A binder for this site on a bacterial BrnT family toxin has to cover a greasy patch while also satisfying the charges around it. The target's strands offer leucine, isoleucine, methionine and phenylalanine side chains, bordered by lysines, arginines and acidic residues that are costly to bury without a partner.

Target sequence: MRIEEFIWLPGIIEKILSKHHVTPEAAEQIFYNRPHYRLLEKGRIHGEDMYTASGQTDAGRYLIIFFIIKPSNKALIISARDMDRSERKYYGRKT

Starting nanobody: DVQLQASGGGSVQAGGSLRLSCVASQNISDKYLKGWYRQVPGSQRERVALIFEFFALYAGSVEGRFTISRDNAKNSIYLQMNNLKPEDSAVYYCRAFGDRDYWGQGTQVTVSS

Backbone model:
């Protein structure tokens, strides 16, 4: 899967920054740094499957990004945060 | 083990409103996605609304008419359904999913013309 563009809603940017201290730039780095994707739920008829992307920023910060795939390989970001302990363990086994 | 209990269904004329409630038997982490699904007999269950942290997603057929919300102090999510149409008639199920997948028992919504 290759993500070509990102959709950031202003309310989501503000909340992710204030609650999780993640900038859009940091979240987007995950998609360029060989992320591990996990399907959370398939969309109805037209795609819009829900995924996580797990990876590290350029600075080495471990993030998990929640997104919905949109037409033309756009990612609608719905949340981004630091991995918790179990997510870090799972991610480490994949790398 | 977490149990979800959906309620608030019933019969209503087209154009009417209903509010569905779903109560969890214990707190479910905010890391879980939570939402409402509906099913007409003989069809697959379809996603109606989903809430995750500060994001809400709606099926196109209900956008602008339905609103999902939550009250973490009451371990509850809600679906406010306005301007109901006969095609909204279905059994409605609440769901919470993450590393585990929990479904409530359905509540019937019937909209007559």
């Amino acid at each position: 899967m290759r993500i070509e563009e990102f959709i950031w809603l202003p309310g989501i940017i503000e909340k992710i920054l204030s609650k999780h201290h993640v900038t859009p730039e940091a979240a987007e780095q995950i998609f360029y740094n060989r992320p591990h994707y996990r399907l959370l739920e398939k969309g109805r008829i037209h795609g819009e499957d829900m995924y996580t992307a797990s990876g590290q920023t350029d600075a080495g910060r471990y993030l998990i990004i929640f997104f919905i795939i949109k037409p033309s390989n756009k990612a609608l970001i719905i949340s981004a945060r630091d991995m918790d302990r179990s997510e870090r363990k799972y991610y480490g086994r994949k790398t | 083990d977490v149990q979800l209990q959906a309620s608030g269904g019933g019969s209503v004329q087209a154009g009417g409103s209903l509010r569905l409630s779903c109560v969890a038997s214990q707190n479910i982490s905010d890391k879980y996605l939570k939402g409402w699904y509906r099913q007409v007999p003989g069809s697959q269950r379809e996603r109606v609304a989903l809430i995750f942290e500060f994001f809400a997603l709606y099926a196109g057929s209900v956008e602008g008419r339905f609103t999902i919300s939550r009250d973490n102090a009451k371990n509850s999510i809600y679906l406010q359904m306005n301007n109901l149409k006969p095609e909204d008639s279905a059994v409605y199920y609440c769901r919470a999913f993450g590393d585990r997948d929990y479904w409530g028992q359905g509540t019937q919504v019937t909209v007559s013309s």

All structures and binding outcomes here come from a model, and none has been measured. Numbering runs sequentially along each chain, rather than by an antibody scheme. Replacements are always in the binder, and the partners they touch are in the target.

The starting nanobody lays its CDR2 phenylalanines on the target's nonpolar patch and nearby lysines. Its Tyr37, Arg47 and Arg95 surround the target's Glu41, and its Glu46 pairs with the target's Arg44. This design is the first baseline, the best so far, on which each mutant is built and against which it is compared.

## Mutant 1: CDR1

D30E and L33P replace Asp30, which has no steady partner, and Leu33, which rests on the target's Met50. Computed binding goes up, and this becomes the baseline. Pro33 reaches both Met50 and Phe66, while Glu30 stays free. The binder's Lys31 backbone and Tyr32 gain hydrogen bonds to the target's Arg81 and Glu87, respectively. Proline may settle the loop, though the replacements cannot be separated.

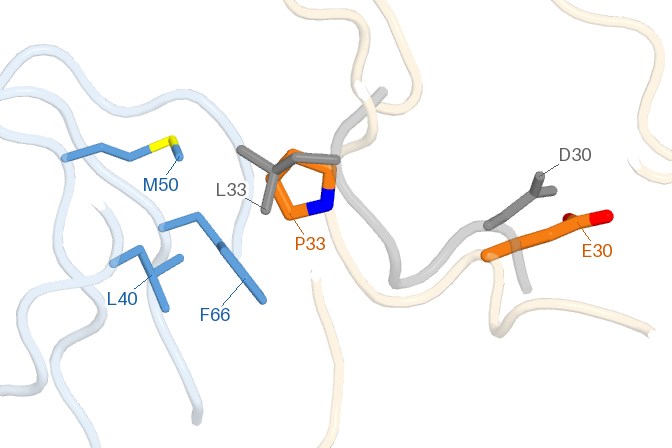
L33P and D30E near the target's Leu40, Met50 and Phe66, with old side chains gray, new ones orange and target residues blue. These views use one predicted model apiece and draw its polar contacts as dashes; the text counts only contacts that most of the models share.

## Mutant 2: Lys31 and Tyr32

K31N changes a lysine that forms a salt bridge with the target's Asp84 and contacts Arg81. Y32L changes a tyrosine that touches Phe66 and hydrogen-bonds to Glu87. Computed binding goes down, so the baseline stands. Both new residues still pack, but their polar links are gone, suggesting that packing alone serves this acidic edge less well.

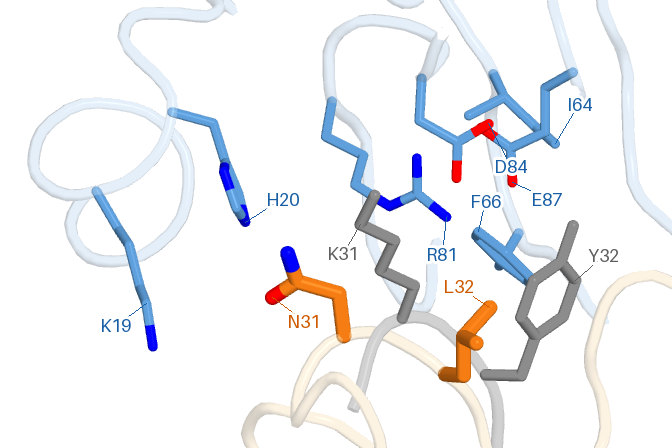
K31N and Y32L with the target's Phe66, Arg81, Asp84 and Glu87.

## Mutant 3: Lys31 and Leu50

K31W puts tryptophan at the Asp84 salt bridge, and L50Y enlarges a CDR2 leucine lying on the target's Met50. Computed binding goes down sharply, and neither is kept. The model cannot place this mutant reliably, so lost charge and added bulk are only possible explanations.

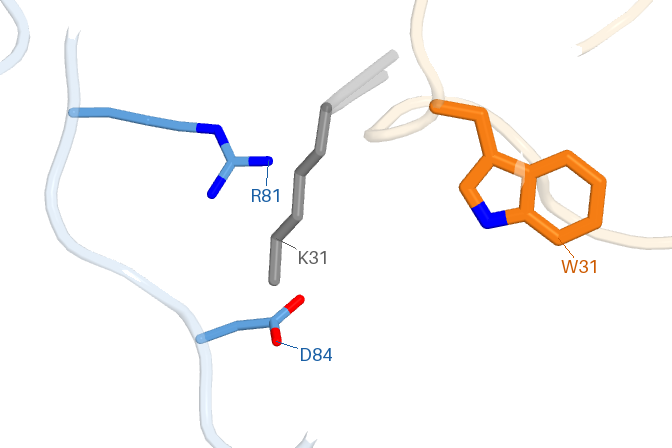
K31W beside the target's Arg81 and Asp84.

## Mutant 4: Phe54 and Phe97

Phe54 lies along the target's Lys15, Ile16 and Lys19, and Phe97 covers Leu40, Glu41 and Met50. With F54M and F97V, computed binding goes down, leaving the baseline in place. Met54 retains only Lys15, and Val97 just grazes Arg38 and Leu40. Broad rings probably cover these surfaces better, including the lysines' hydrocarbon stems.

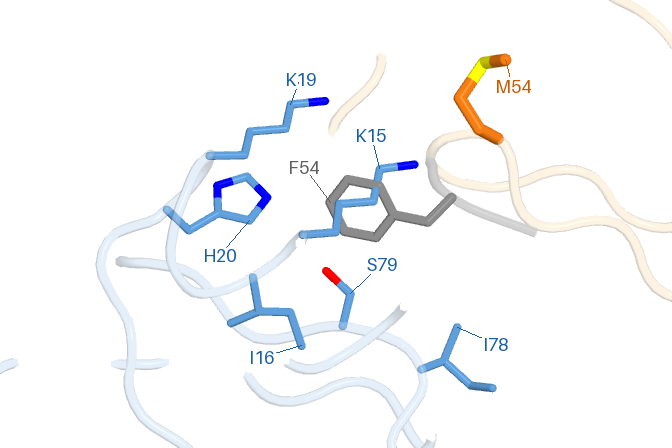
F54M near the target's Lys15, Ile16 and Lys19.

## Mutant 5: CDR3

G98Y adds a side chain where glycine's backbone hydrogen-bonds to the target's Arg38, and D99T replaces an aspartate with no steady partner. Computed binding goes up by a large margin, making this the baseline.

Tyr98 packs against the target's Leu40, Phe66 and Glu87 and hydrogen-bonds to Glu87, while Thr99 brushes Arg38. The binder shifts, and Tyr98 takes over the contacts Tyr32 had. Tyrosine plausibly suits this boundary by offering a ring to the greasy side and a hydroxyl to the acid, although D99T may contribute.

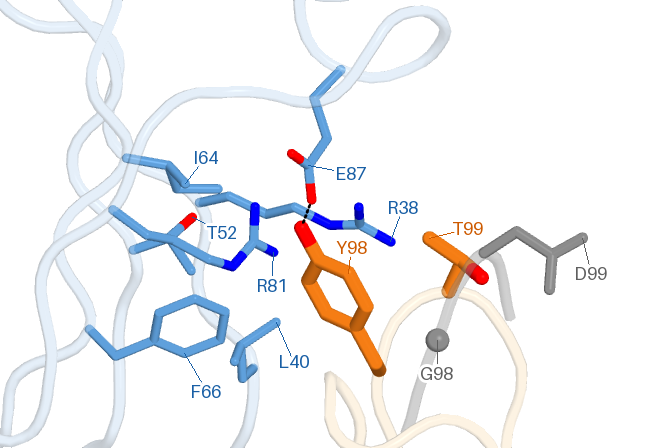
G98Y and D99T among the target's Arg38, Leu40, Phe66 and Glu87.

## Mutant 6: Pro33 and Thr99

P33L restores leucine against the target's Met50, and T99S trims the threonine near Arg38. A steep drop in computed binding follows, and the baseline stays. The predicted arrangement is too uncertain for contacts to explain the loss.

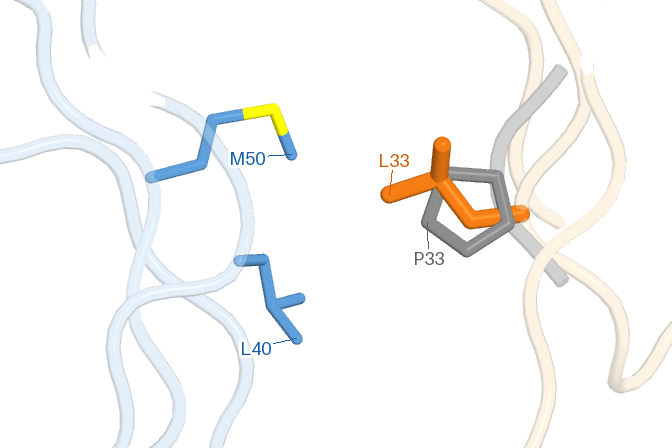
P33L beside the target's Leu40 and Met50.

## Mutant 7: Pro33 and Ala56

P33L again replaces the proline on Met50, now with A56T at a CDR2 position lacking steady contact. Computed binding goes far down, no dependable pose emerges, and both are dropped. Leucine is common to this mutant and the previous one, which suggests that the current loop arrangement favors proline, even though the starting design accommodated leucine.

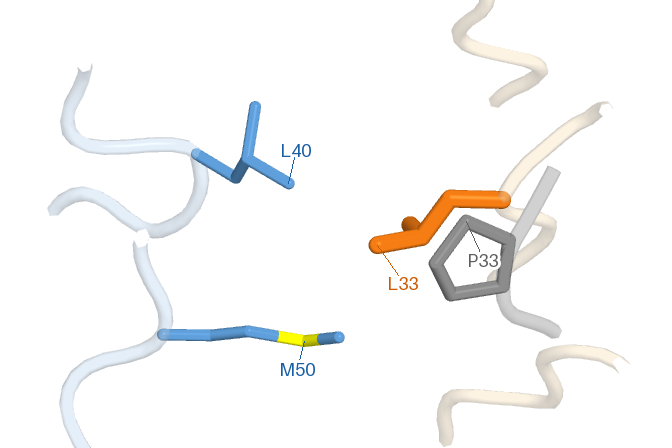
P33L with the target's Leu40 and Met50.

## Mutant 8: Glu30 and Lys31

In this baseline, Glu30 forms a salt bridge with the target's Lys19, and Lys31 forms one with Asp84 while lying close to the like-charged Arg81. E30D and K31W send computed binding down markedly and are discarded. The binder shifts, Asp30 only skims Arg81, and Trp31 finds no steady partner. Losing both salt bridges likely outweighs any relief from repulsion.

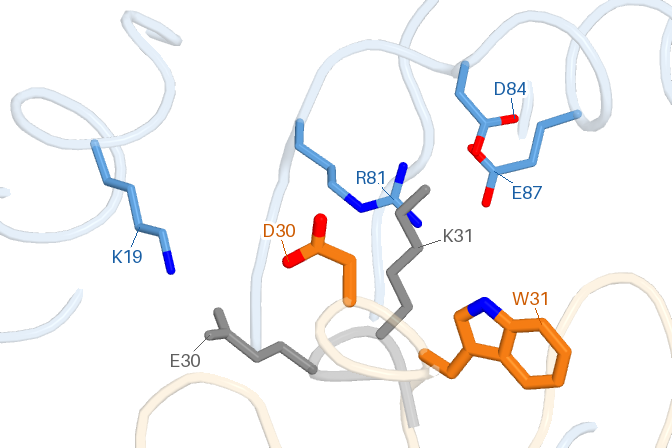
E30D and K31W with the target's Lys19, Arg81 and Asp84.

## Mutant 9: Phe55 and Arg95

F55W enlarges a ring nestled among the target's Leu9, Ile68, Leu76 and Ile78. R95S removes an arginine paired with Glu41. Computed binding goes down heavily, and the baseline holds. Crowding or the missing charge could be responsible, but the model gives no trustworthy pose to decide.

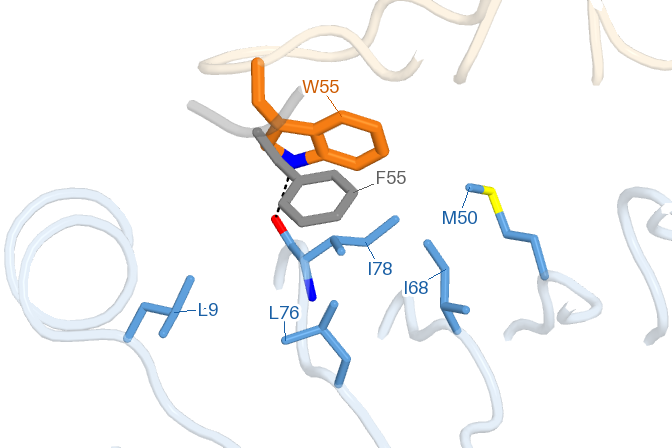
F55W amid the target's Leu9, Ile68, Leu76 and Ile78.

## Mutant 10: Pro33, Phe52 and Tyr98

P33F, F52H and Y98F alter the proline on the target's Met50, the ring on Phe66, Ile78 and Ser79, and the tyrosine bonded to Glu87. Computed binding goes down a long way, so none is retained. Phe33 gains contacts, but His52 hardly reaches Ile78 and Ser79, Phe98 keeps only Phe66, and the binder's Phe55 loses much of its packing. The bulky Phe33 may be displacing its neighbors.

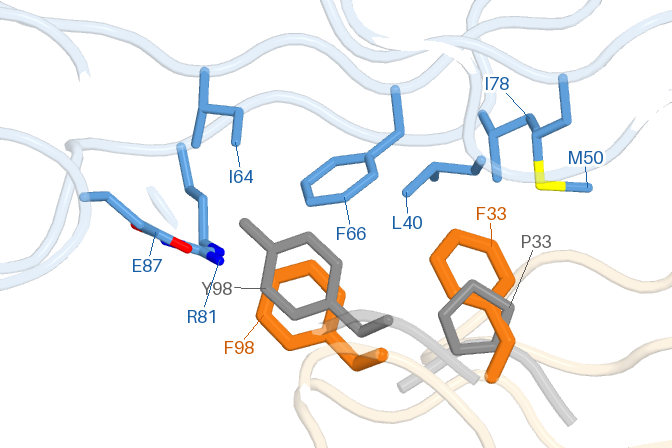
P33F and Y98F near the target's Leu40, Met50, Phe66 and Glu87.

## Mutant 11: Glu30, Lys31 and Tyr98

E30D, K31N and Y98L change the partners of the target's Lys19, Asp84 and Glu87, respectively. The baseline survives, as computed binding goes down greatly. Asn31 hydrogen-bonds to Arg81, and Leu98 packs on Leu40 and Phe66 with a backbone bond to Arg38. These apparently cannot make up for the lost salt bridges and Glu87 bond.

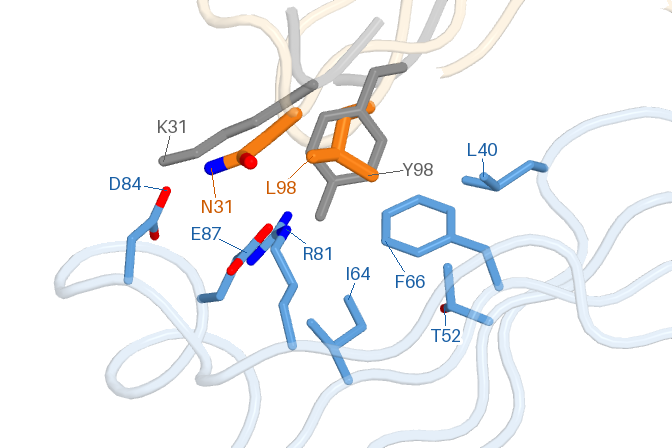
K31N and Y98L with the target's Leu40, Phe66, Arg81, Asp84 and Glu87.

## Mutant 12: Phe54 and Tyr98

F54E puts an acid where a ring lies on the target's Lys15 and Lys19, and Y98N shrinks the tyrosine spanning Leu40, Phe66 and Glu87. Computed binding goes down steeply, and both are set aside. Lost aromatic surface is a plausible cause, though the pose is too doubtful to show it.

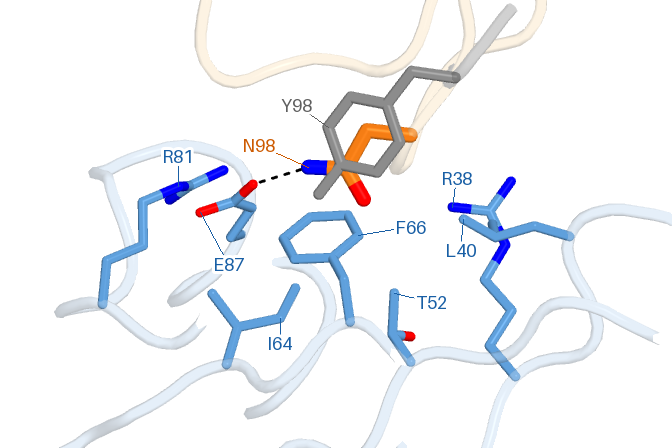
Y98N near the target's Leu40, Phe66 and Glu87.

## Mutant 13: Leu50 and Phe52

Leu50 now only grazes the target's Met50, while Phe52 covers Phe66, Ile78 and Ser79. L50Y with F52I brings a large fall in computed binding and is not kept. Tyr50 packs on Met50, but the binder's Pro33 and Phe97 lose it, and Ile52 loses Ser79. The tyrosine may win its contact at its neighbors' expense.

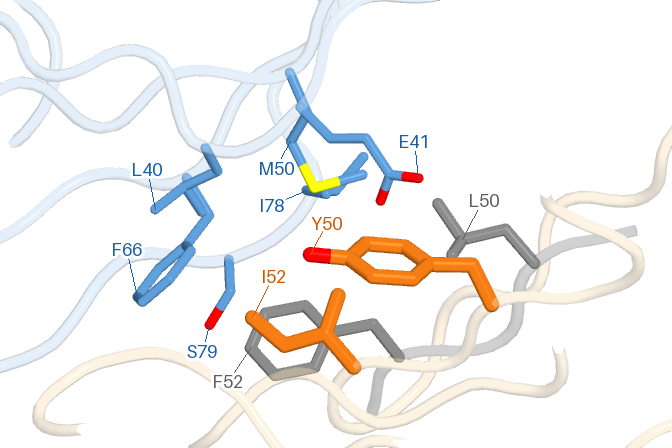
L50Y and F52I with the target's Met50, Phe66, Ile78 and Ser79.

## Mutant 14: Leu57 and Phe97

L57R changes a leucine lightly touching the target's Glu48 and Ile68. F97Y adds a hydroxyl to the ring on Leu40, Glu41 and Met50. Computed binding goes down substantially, and the baseline is unchanged. Arg57 makes only glancing contact. Tyr97 hydrogen-bonds to Glu41 but leaves Met50, and the binder shifts, so the new bond may come at the cost of packing.

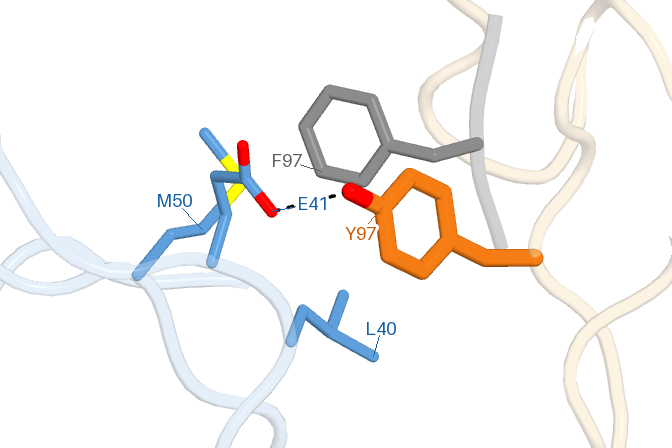
F97Y beside the target's Leu40, Glu41 and Met50.

## Mutant 15: Phe52 and Phe54

F52I and F54E replace the ring on the target's Phe66, Ile78 and Ser79 and the ring on Lys15 and Lys19. Computed binding goes far down, and neither carries forward. Ile52 keeps its partners, but Glu54 scarcely meets the lysines, and the shifted binder loses packing at Phe55 and Tyr98. An opposite charge seems a poor substitute for covering the lysine stems.

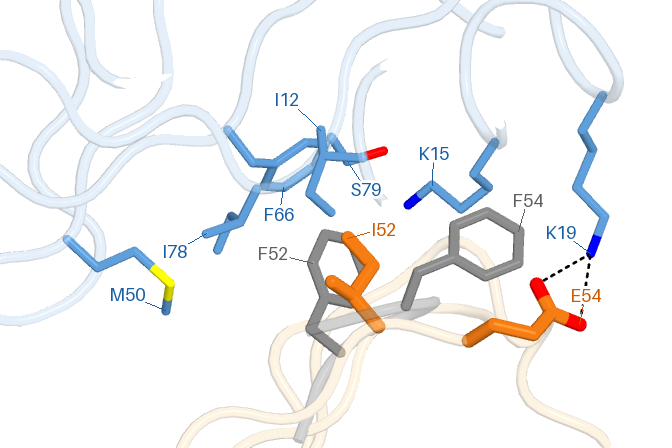
F52I and F54E near the target's Lys15, Lys19, Phe66 and Ile78.

## Mutant 16: Tyr98 and Arg100

Y98F removes the hydroxyl bonded to the target's Glu87, and R100D reverses a charge with no steady partner. Computed binding goes down, so the baseline remains. Phe98 still covers Leu40 and Phe66 but loses Glu87, and Asp100 stays free. This points to the hydroxyl's value, although the charge reversal could act at a distance.

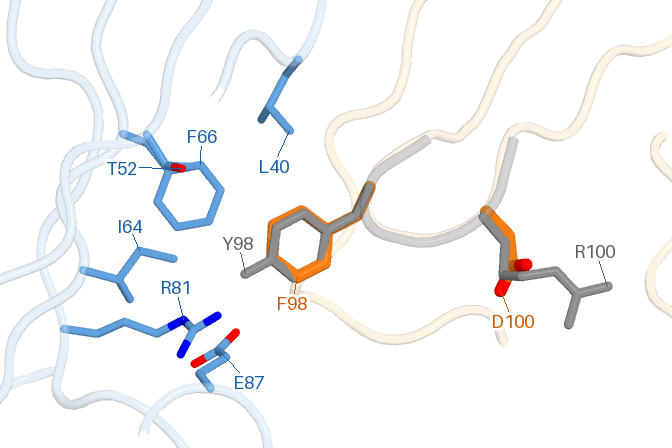
Y98F with the target's Leu40, Phe66 and Glu87.

## Mutant 17: CDR2

F52H changes the ring on the target's Phe66, Ile78 and Ser79, E53D shortens an acid hydrogen-bonded to His20 and Ser79, and A56I enlarges a residue without steady contact. Computed binding goes up, and all three enter the baseline.

Asp53 keeps those hydrogen bonds and adds a salt bridge to Lys19. His52 holds Phe66 and Ile78, while Ile56 stays free. The shorter acid may fit this polar corner better, but no replacement is tested alone. F52H also appears in mutant 10, so its effect may depend on its neighbors.

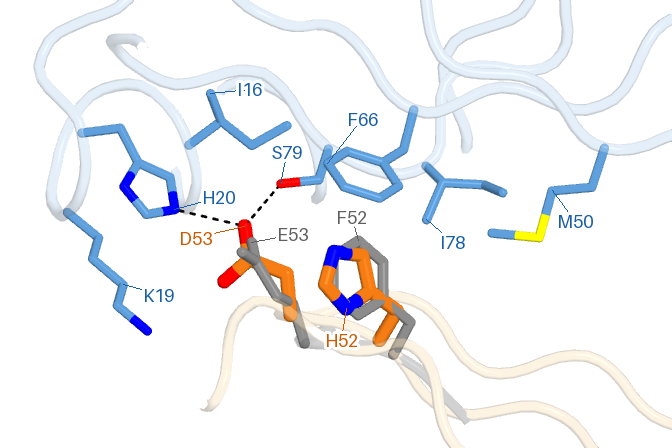
E53D and F52H among the target's Lys19, His20, Phe66, Ile78 and Ser79.

## The resulting design

Mutant 17 is the best overall, with a confidently modelled interface and computed binding far above the start. It carries D30E, L33P, F52H, E53D, A56I, G98Y and D99T.

Final nanobody: DVQLQASGGGSVQAGGSLRLSCVASQNISEKYPKGWYRQVPGSQRERVALIHDFFILYAGSVEGRFTISRDNAKNSIYLQMNNLKPEDSAVYYCRAFYTRDYWGQGTQVTVSS

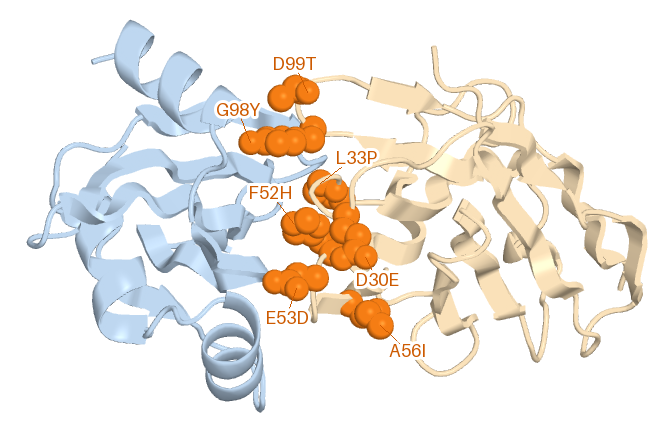
The final complex, with the target pale blue, the binder pale orange and side chains that differ from the start as orange spheres.

## What this target wants

The predictions favor closely fitted rings over the target's nonpolar surface: Phe55 on Leu9, Leu76 and Ile78, Phe97 on Leu40 and Met50, and phenylalanine or histidine at binder position 52 on Phe66 and Ile78. The binder's compact Pro33 and Leu50 share Met50, and its Phe54 covers the target's Lys15 and Lys19. At binder position 98 they favor tyrosine, which joins nonpolar packing to a hydrogen bond with the target's Glu87.

Around the rim, they favor matched polar partners: the binder's Glu30 and Asp53 for Lys19, Asp53 also for His20 and Ser79, and Lys31 for Asp84. The starting contacts of Tyr37, Arg47 and Arg95 with the target's Glu41, and of Glu46 with Arg44, persist.

They disfavor extra bulk at binder positions 31, 33 and 50, giving up the rings at 54, 97 or 98, and trading established packing or salt bridges for a single new contact. Because every mutant combines replacements, these preferences are inferences from the overall pattern.